# Nanobody replacements against a ribosomal protein/NADH dehydrogenase domain-containing protein

The target is a eukaryotic ribosomal protein/NADH dehydrogenase domain-containing protein.

Target sequence: MASKLALNAAVSELRFVLCQSSPSSAGTREFVSKSYEAIKKANPRLPVLIREAAGAEPSLFVRTAPQGVEKRLSLANLNAADVKKALESLAK

Starting nanobody, numbered sequentially: QVQLVESGGGLVRTGGSLRLSCAASGSISEDVIFKWYRQAPGLQREWIATILDEENPSYASSVEGRFTGSRENEETVYLYLNNLEPEDTAVYYCEVLDLERFPSYWGQGTQVTVSS

Here is the predicted structure of the unmutated complex.
């Protein structure tokens, strides 16, 4: 199957924010722990930052070049498959 | 503009069932996720279901086994509420997350009232 983890070249940074323990972050925690290496292999020069903060709403921040515009998507209460789908939408 | 309209709420006795619907209108992307929430008066909004496709719905533990979400098409989802209890009384809200454009949209809510 073709990998959908290779992101649009305009994406210059990904940042996942999550809570280490909350149920609303569980899908994001699972996705990141299982998929971080695959994301880096598909996008070897792309910074992928993981930030943990107590009580944080799980979020994906996407920065695009050249203007550095940043967008935020809430990942609250998405399971790991939902989070994967969100990331795959960035490939297009 | 995207608008979400929830419907199907009403008054029902304990043990009863309802089907809620959430219909999106306007320009909606192909890649979206629907979520259901509810809010009783004076309480925080509670997530109850996430519907991406028919294969991977997820539910809060408080409703798992009694509520079932389904997706009819890109624009419409349902929430089947079974074995309702007075504690399920709340306004039920639908949210759609647009994964291509990143805004989320919310409906106005539909009232569910469960009498003993």

All structures and outcomes here are computed, and none rests on a binding measurement.

## The target helix and neighboring loop

D31N, in the binder's CDR1, is expected to reduce affinity sharply relative to the starting design. D31 lies against K85 of the target helix, forming a salt bridge with it and a hydrogen bond with target S89. Asparagine keeps the shape but lacks the charge, and the variant cannot be placed reliably. The starting pose may depend on that charge.

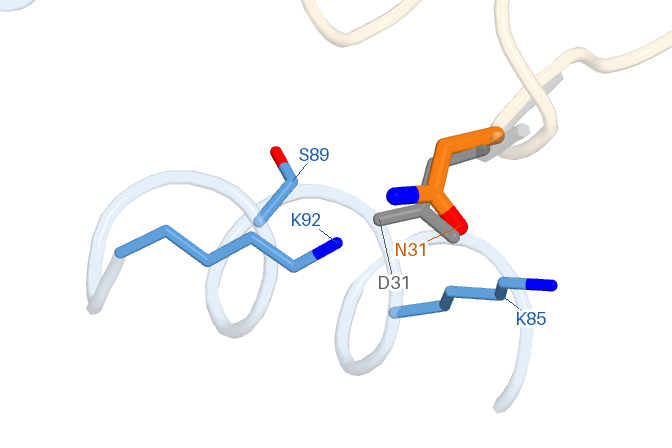
D31N near target K85, S89 and K92, with the old side chain in gray, the new one in orange and target residues in blue. Each close-up shows one of several predicted models, with close polar atoms joined by dashes; only those that persist from model to model count as bonds in the text.

The L52G/R101S design is expected to be a stronger binder and becomes the current lead. In CDR2, L52 rests against target D82 and K85, whereas glycine only grazes D82. In CDR3, R101 has no consistent partner, and serine just reaches target K71. The backbone of binder L99 gains a hydrogen bond to target S89 as D31 loses its own, and binder L97 leaves target L78. Less bulk at the helix or less positive charge near a lysine-rich surface could help, but the two replacements are not separated.

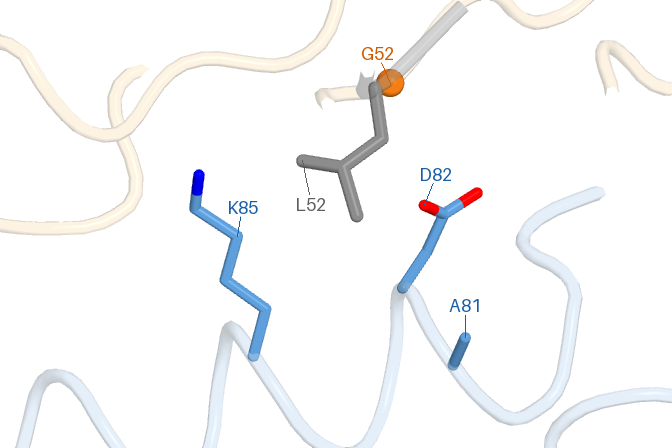
L52G beside target A81, D82 and K85.

With D53I in CDR2, the design underperforms the current lead in silico. Isoleucine still contacts target K85 and adds a backbone hydrogen bond to target D82, but it cannot keep the aspartate's salt bridge to K85. Binder L99 also loses contact with target L73. Either loss may matter in this background.

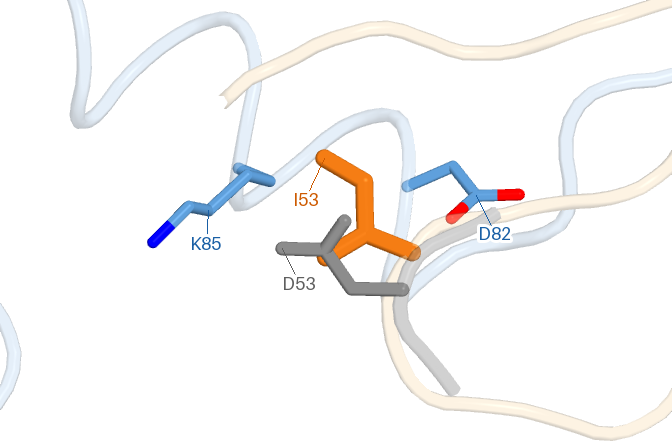
D53I with target D82 and K85.

T50Y/E54Y, both in CDR2, is expected to be a much weaker binder. In the current lead, T50 hydrogen-bonds to the backbone of target loop residue N77, and E54 lies against target A81. The double tyrosine variant yields no dependable pose. A large ring may not fit where threonine approaches the backbone, though either replacement could be responsible.

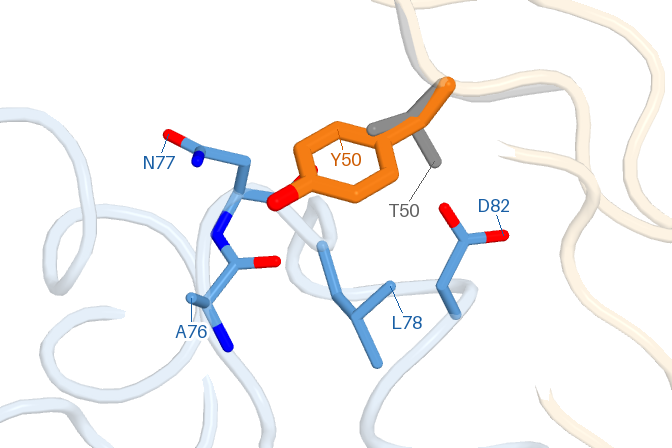
T50Y, laid onto the earlier design's pose, with target A76, N77, L78 and D82.

E54D is expected to leave affinity essentially unchanged. The shorter acid keeps the contact with target A81 and sits close to the like charge of target D82, with no evident net penalty. The current lead retains E54.

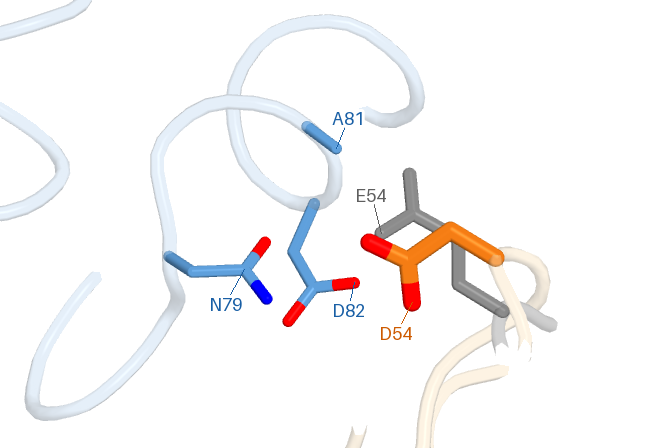
E54D near target N79, A81 and D82.

## CDR3 and the target strands

The CDR3 replacement P103G outperforms the current lead in silico and is carried forward, giving L52G/R101S/P103G. Neither proline nor glycine makes lasting contact with the target, so contacts do not explain the gain. One possibility is that a more flexible backbone helps the adjacent binder F102 settle against the target strands.

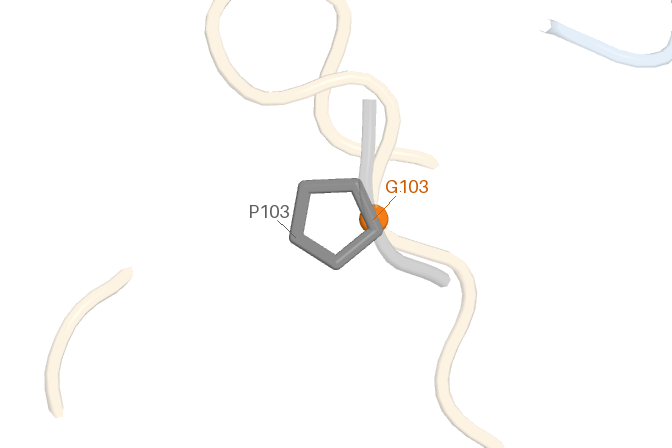
P103G, with no target residue close enough to be drawn.

A large drop in affinity is expected for D31I/F102L. In the current lead, binder D31 forms a salt bridge with target K92, while isoleucine finds no regular partner. Binder F102 covers target V62, K71, R72, L73 and L90, and the smaller leucine gives up R72 and L90. Binder L97 regains target L78, but binder N56 loses its backbone hydrogen bond to target N79. Poorer filling of the strand surface is a plausible cause, although the effect of D31I cannot be separated.

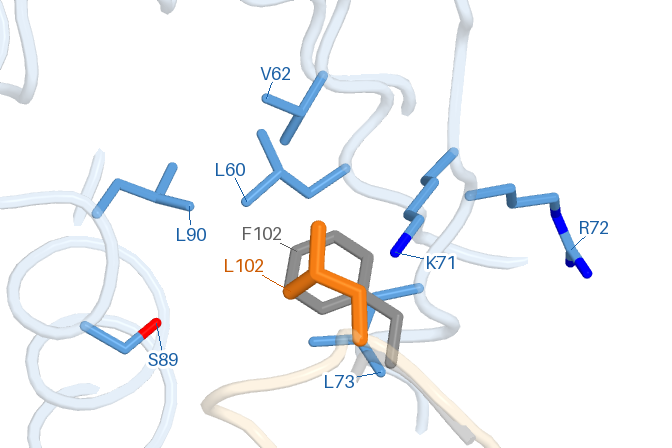
F102L among target L60, V62, K71, R72, L73, S89 and L90.

L97R, in CDR3, underperforms the current lead by a wide margin in silico. Both leucine and arginine contact target strand residue L73, so the partner is the same. The likely difference is chemical, since arginine brings a long, charged side chain to a nonpolar spot where shedding water is costly.

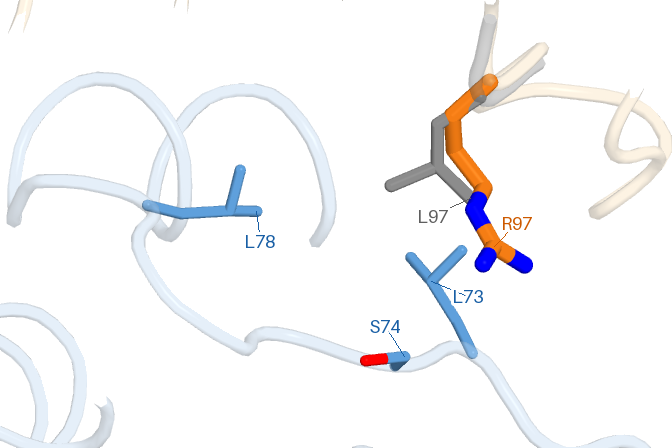
L97R with target L73, S74 and L78.

## CDR2 at the target helix

D53I, now made in the lead that contains G103, is expected to have little effect on affinity and is not kept. Isoleucine again touches target K85 without a salt bridge, and binder N56 loses its hydrogen bond to target N79. This time binder D31 forms a salt bridge with K85, which may compensate. The cost of this replacement appears to depend on the rest of the binder.

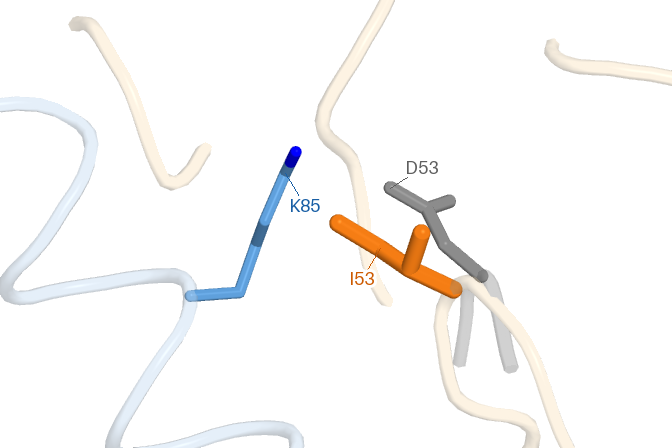
D53I beside target K85.

The D53I/E55T design performs on a par with the current lead in silico and is also set aside. I53 stays against target K85 and exchanges the salt bridge for a backbone hydrogen bond to target D82. Binder E55 has no stable partner, whereas threonine contacts and hydrogen-bonds to target N79. Because binder N56 loses its bond to that same residue, the result looks like a trade of polar contacts.

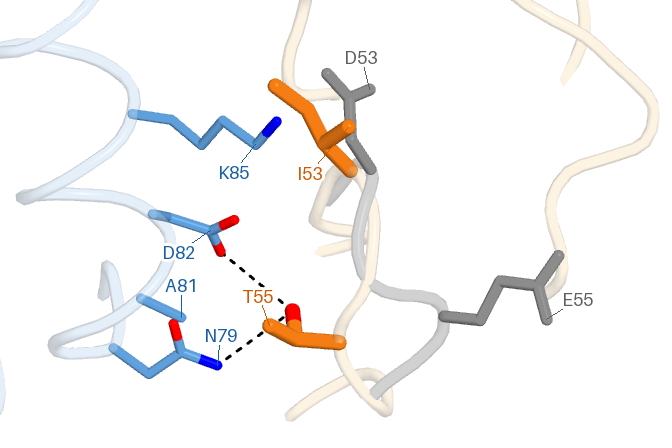
D53I/E55T with target N79, A81, D82 and K85.

## Between the target helix and strands

No appreciable change in affinity is expected from I33L/L99F, and the current lead stands. In CDR1, leucine contacts target L78 and D82 just as isoleucine does. In CDR3, phenylalanine keeps the contacts of L99 with target K85 and A86 and the backbone hydrogen bond to S89, while extending to target L73 and L78. Both sites remain hydrophobic, and the wider coverage brings no net benefit in this pair.

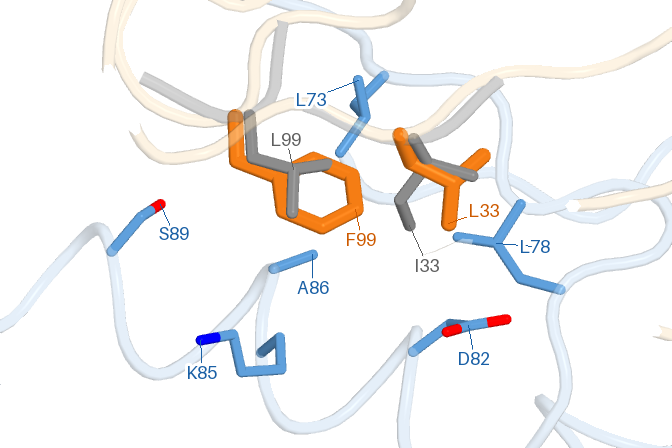
I33L/L99F with target L73, L78, D82, K85, A86 and S89.

E100D, in CDR3, is expected to bind about as well as the current lead and is not adopted. Glutamate only brushes target K71 and K92, while aspartate lies against K92 and forms a salt bridge. K92 is the target's terminal residue and is probably mobile and solvated, which could limit the value of the pairing.

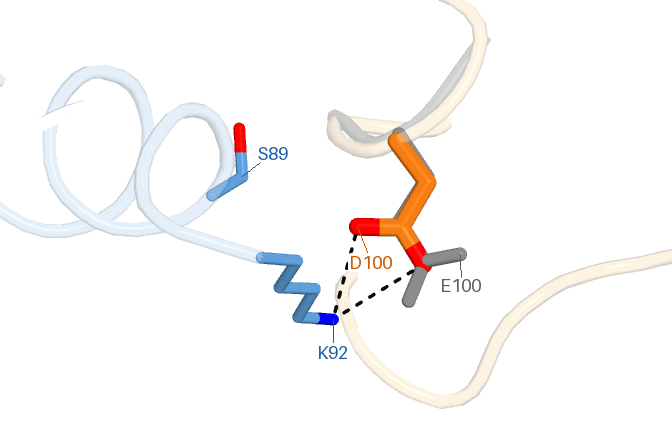
E100D near target S89 and K92.

S101F/F102E is expected to reduce affinity greatly. Binder S101 makes slight contact with target K71, and the phenylalanine replacing it does not engage the target. E102 forms a salt bridge with K71 but abandons target V62, R72, L73 and L90, while binder E100 gains a backbone hydrogen bond to target S89. As with D31I/F102L, the result suggests that aromatic coverage at 102 matters, though neither design isolates it.

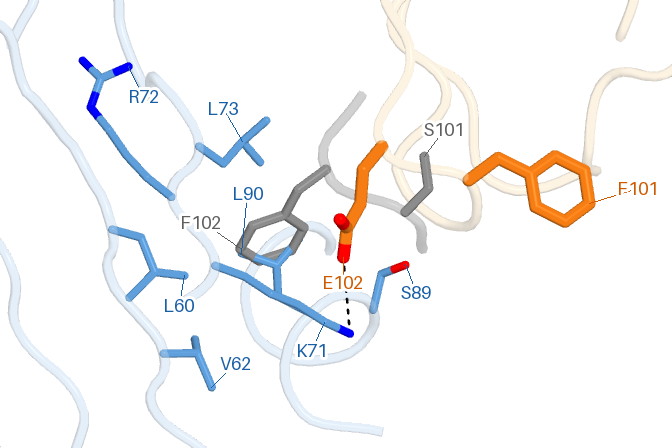
S101F/F102E with target L60, V62, K71, R72, L73, S89 and L90.

## Polar positions and the patch around target L73

In silico, the CDR1 replacement E30D is level with the current lead, which keeps E30. Neither acid engages the target persistently, and the charge is conserved, so there is little for the interface to register.

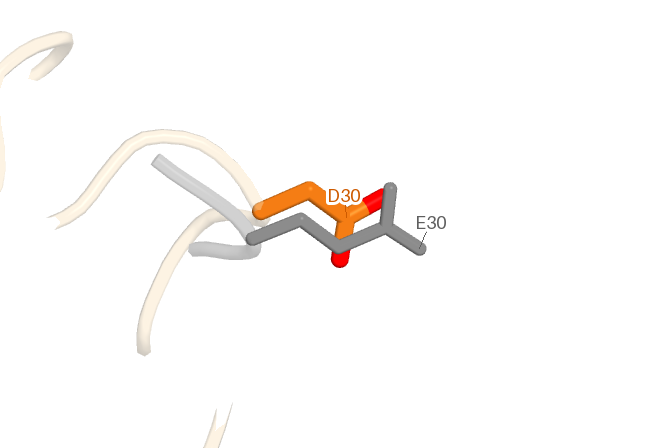
E30D, with no target residue near enough to be shown.

A far weaker binder is expected from D53S/L97H. Serine stays against target K85 and replaces the salt bridge with hydrogen bonds to D82 and K85. Histidine only skims target L73 and S74, where leucine sits firmly against L73, and binder N56 loses its bond to target N79. Since this lead tolerates isoleucine at 53 but not arginine at 97, the polar histidine is the likelier cause.

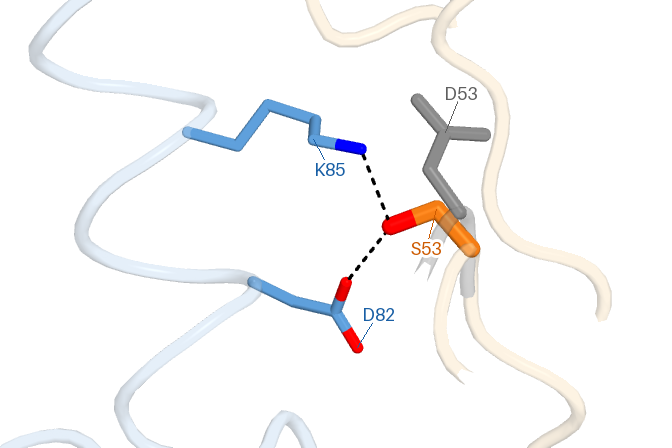
D53S with target D82 and K85.

D31N, made in the current lead, is expected to be neutral for affinity and is not retained. The salt bridge to target K92 disappears, and asparagine makes only glancing contact with target K85 and S89. The same replacement is severely damaging in the starting design, where D31 pairs with K85. Here binder D53 pairs with that lysine in the lead, which may make the charge at 31 dispensable.

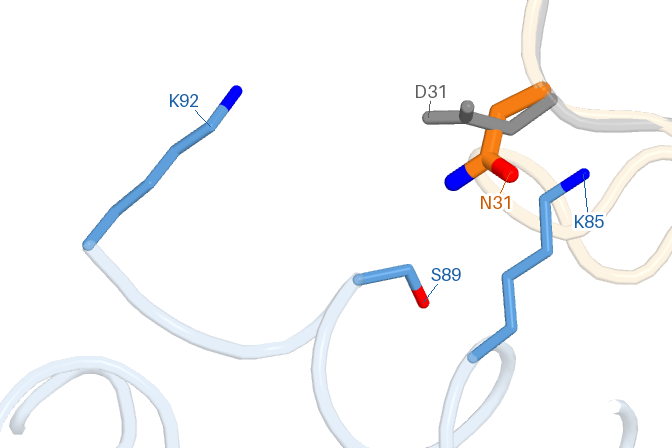
D31N near target K85, S89 and K92.

## CDR1 at the target loop

K35Y underperforms the current lead in silico. Like binder K35, tyrosine hydrogen-bonds to the backbone of target A76, and it adds contacts with target N77 and L78. Binder D31 moves against target K85, while binder N56 loses its bond to target N79. The rigid ring may shift the fit along this loop, but the contacts alone do not settle the cause.

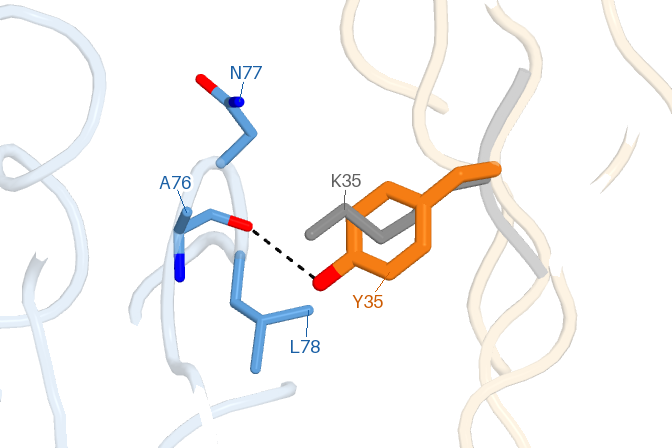
K35Y with target A76, N77 and L78.

For K35M/L97W, the expected loss of affinity is large. Methionine cannot supply the lysine's hydrogen bond to target A76, and tryptophan is much bulkier than the leucine that meets target L73. No trustworthy pose emerges, so the new contacts are unknown, and either replacement may be to blame.

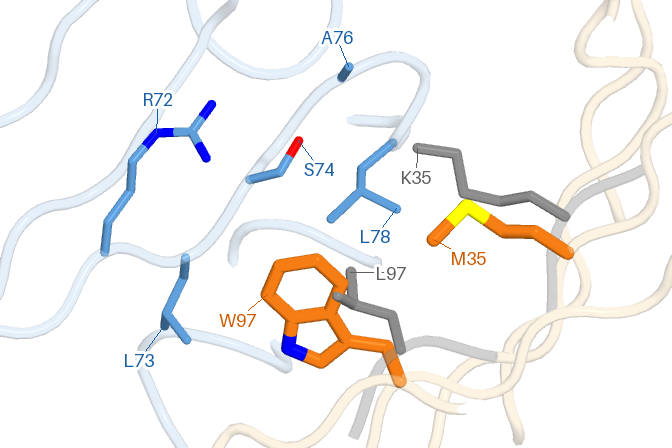
K35M/L97W with target R72, L73, S74, A76 and L78.

## The resulting interface

The best design overall is L52G/R101S/P103G. It has a confidently predicted interface and is expected to be a much stronger binder than the starting nanobody.

Final sequence: QVQLVESGGGLVRTGGSLRLSCAASGSISEDVIFKWYRQAPGLQREWIATIGDEENPSYASSVEGRFTGSRENEETVYLYLNNLEPEDTAVYYCEVLDLESFGSYWGQGTQVTVSS

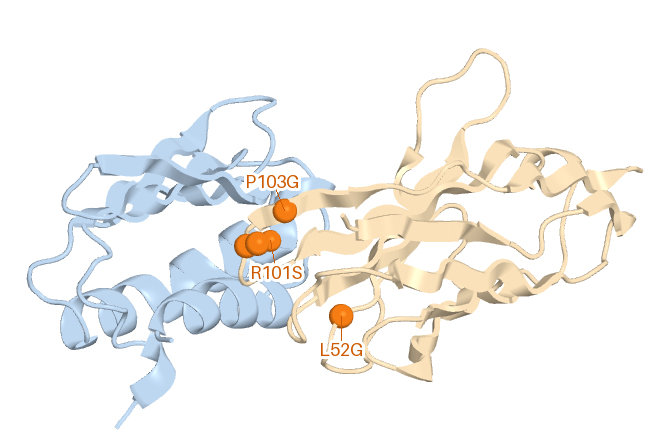
The whole final complex, with the target in pale blue, the binder in pale orange and side chains that differ from the start as orange spheres.

The predictions favor a hydrophobic center on the binder. F102 spans target V62, K71, R72, L73 and L90, L97 meets L73, I33 covers L78 and D82, and L99 lies on K85 and A86 while its backbone bonds to S89. Positions 33 and 99 tolerate a joint hydrophobic exchange, whereas every design that alters L97 or F102 fares far worse, with only L97R tested alone.

Along the target loop, the predictions favor keeping binder K35 and T50 for hydrogen bonds to the backbone of target A76 and N77. Framework residue W47 also contacts N77, and the backbone of binder N56 bonds to N79. Binder D53 and D31 pair with target K85 and K92, although each can be replaced individually at little predicted cost in the final background.

Small residues are favored at binder positions 52 and 101, as a pair, and glycine at 103. The predictions argue against charge at 97, loss of the ring at 102 and tyrosine at 35 or jointly at 50 and 54, and they give no reward for an added salt bridge at position 100.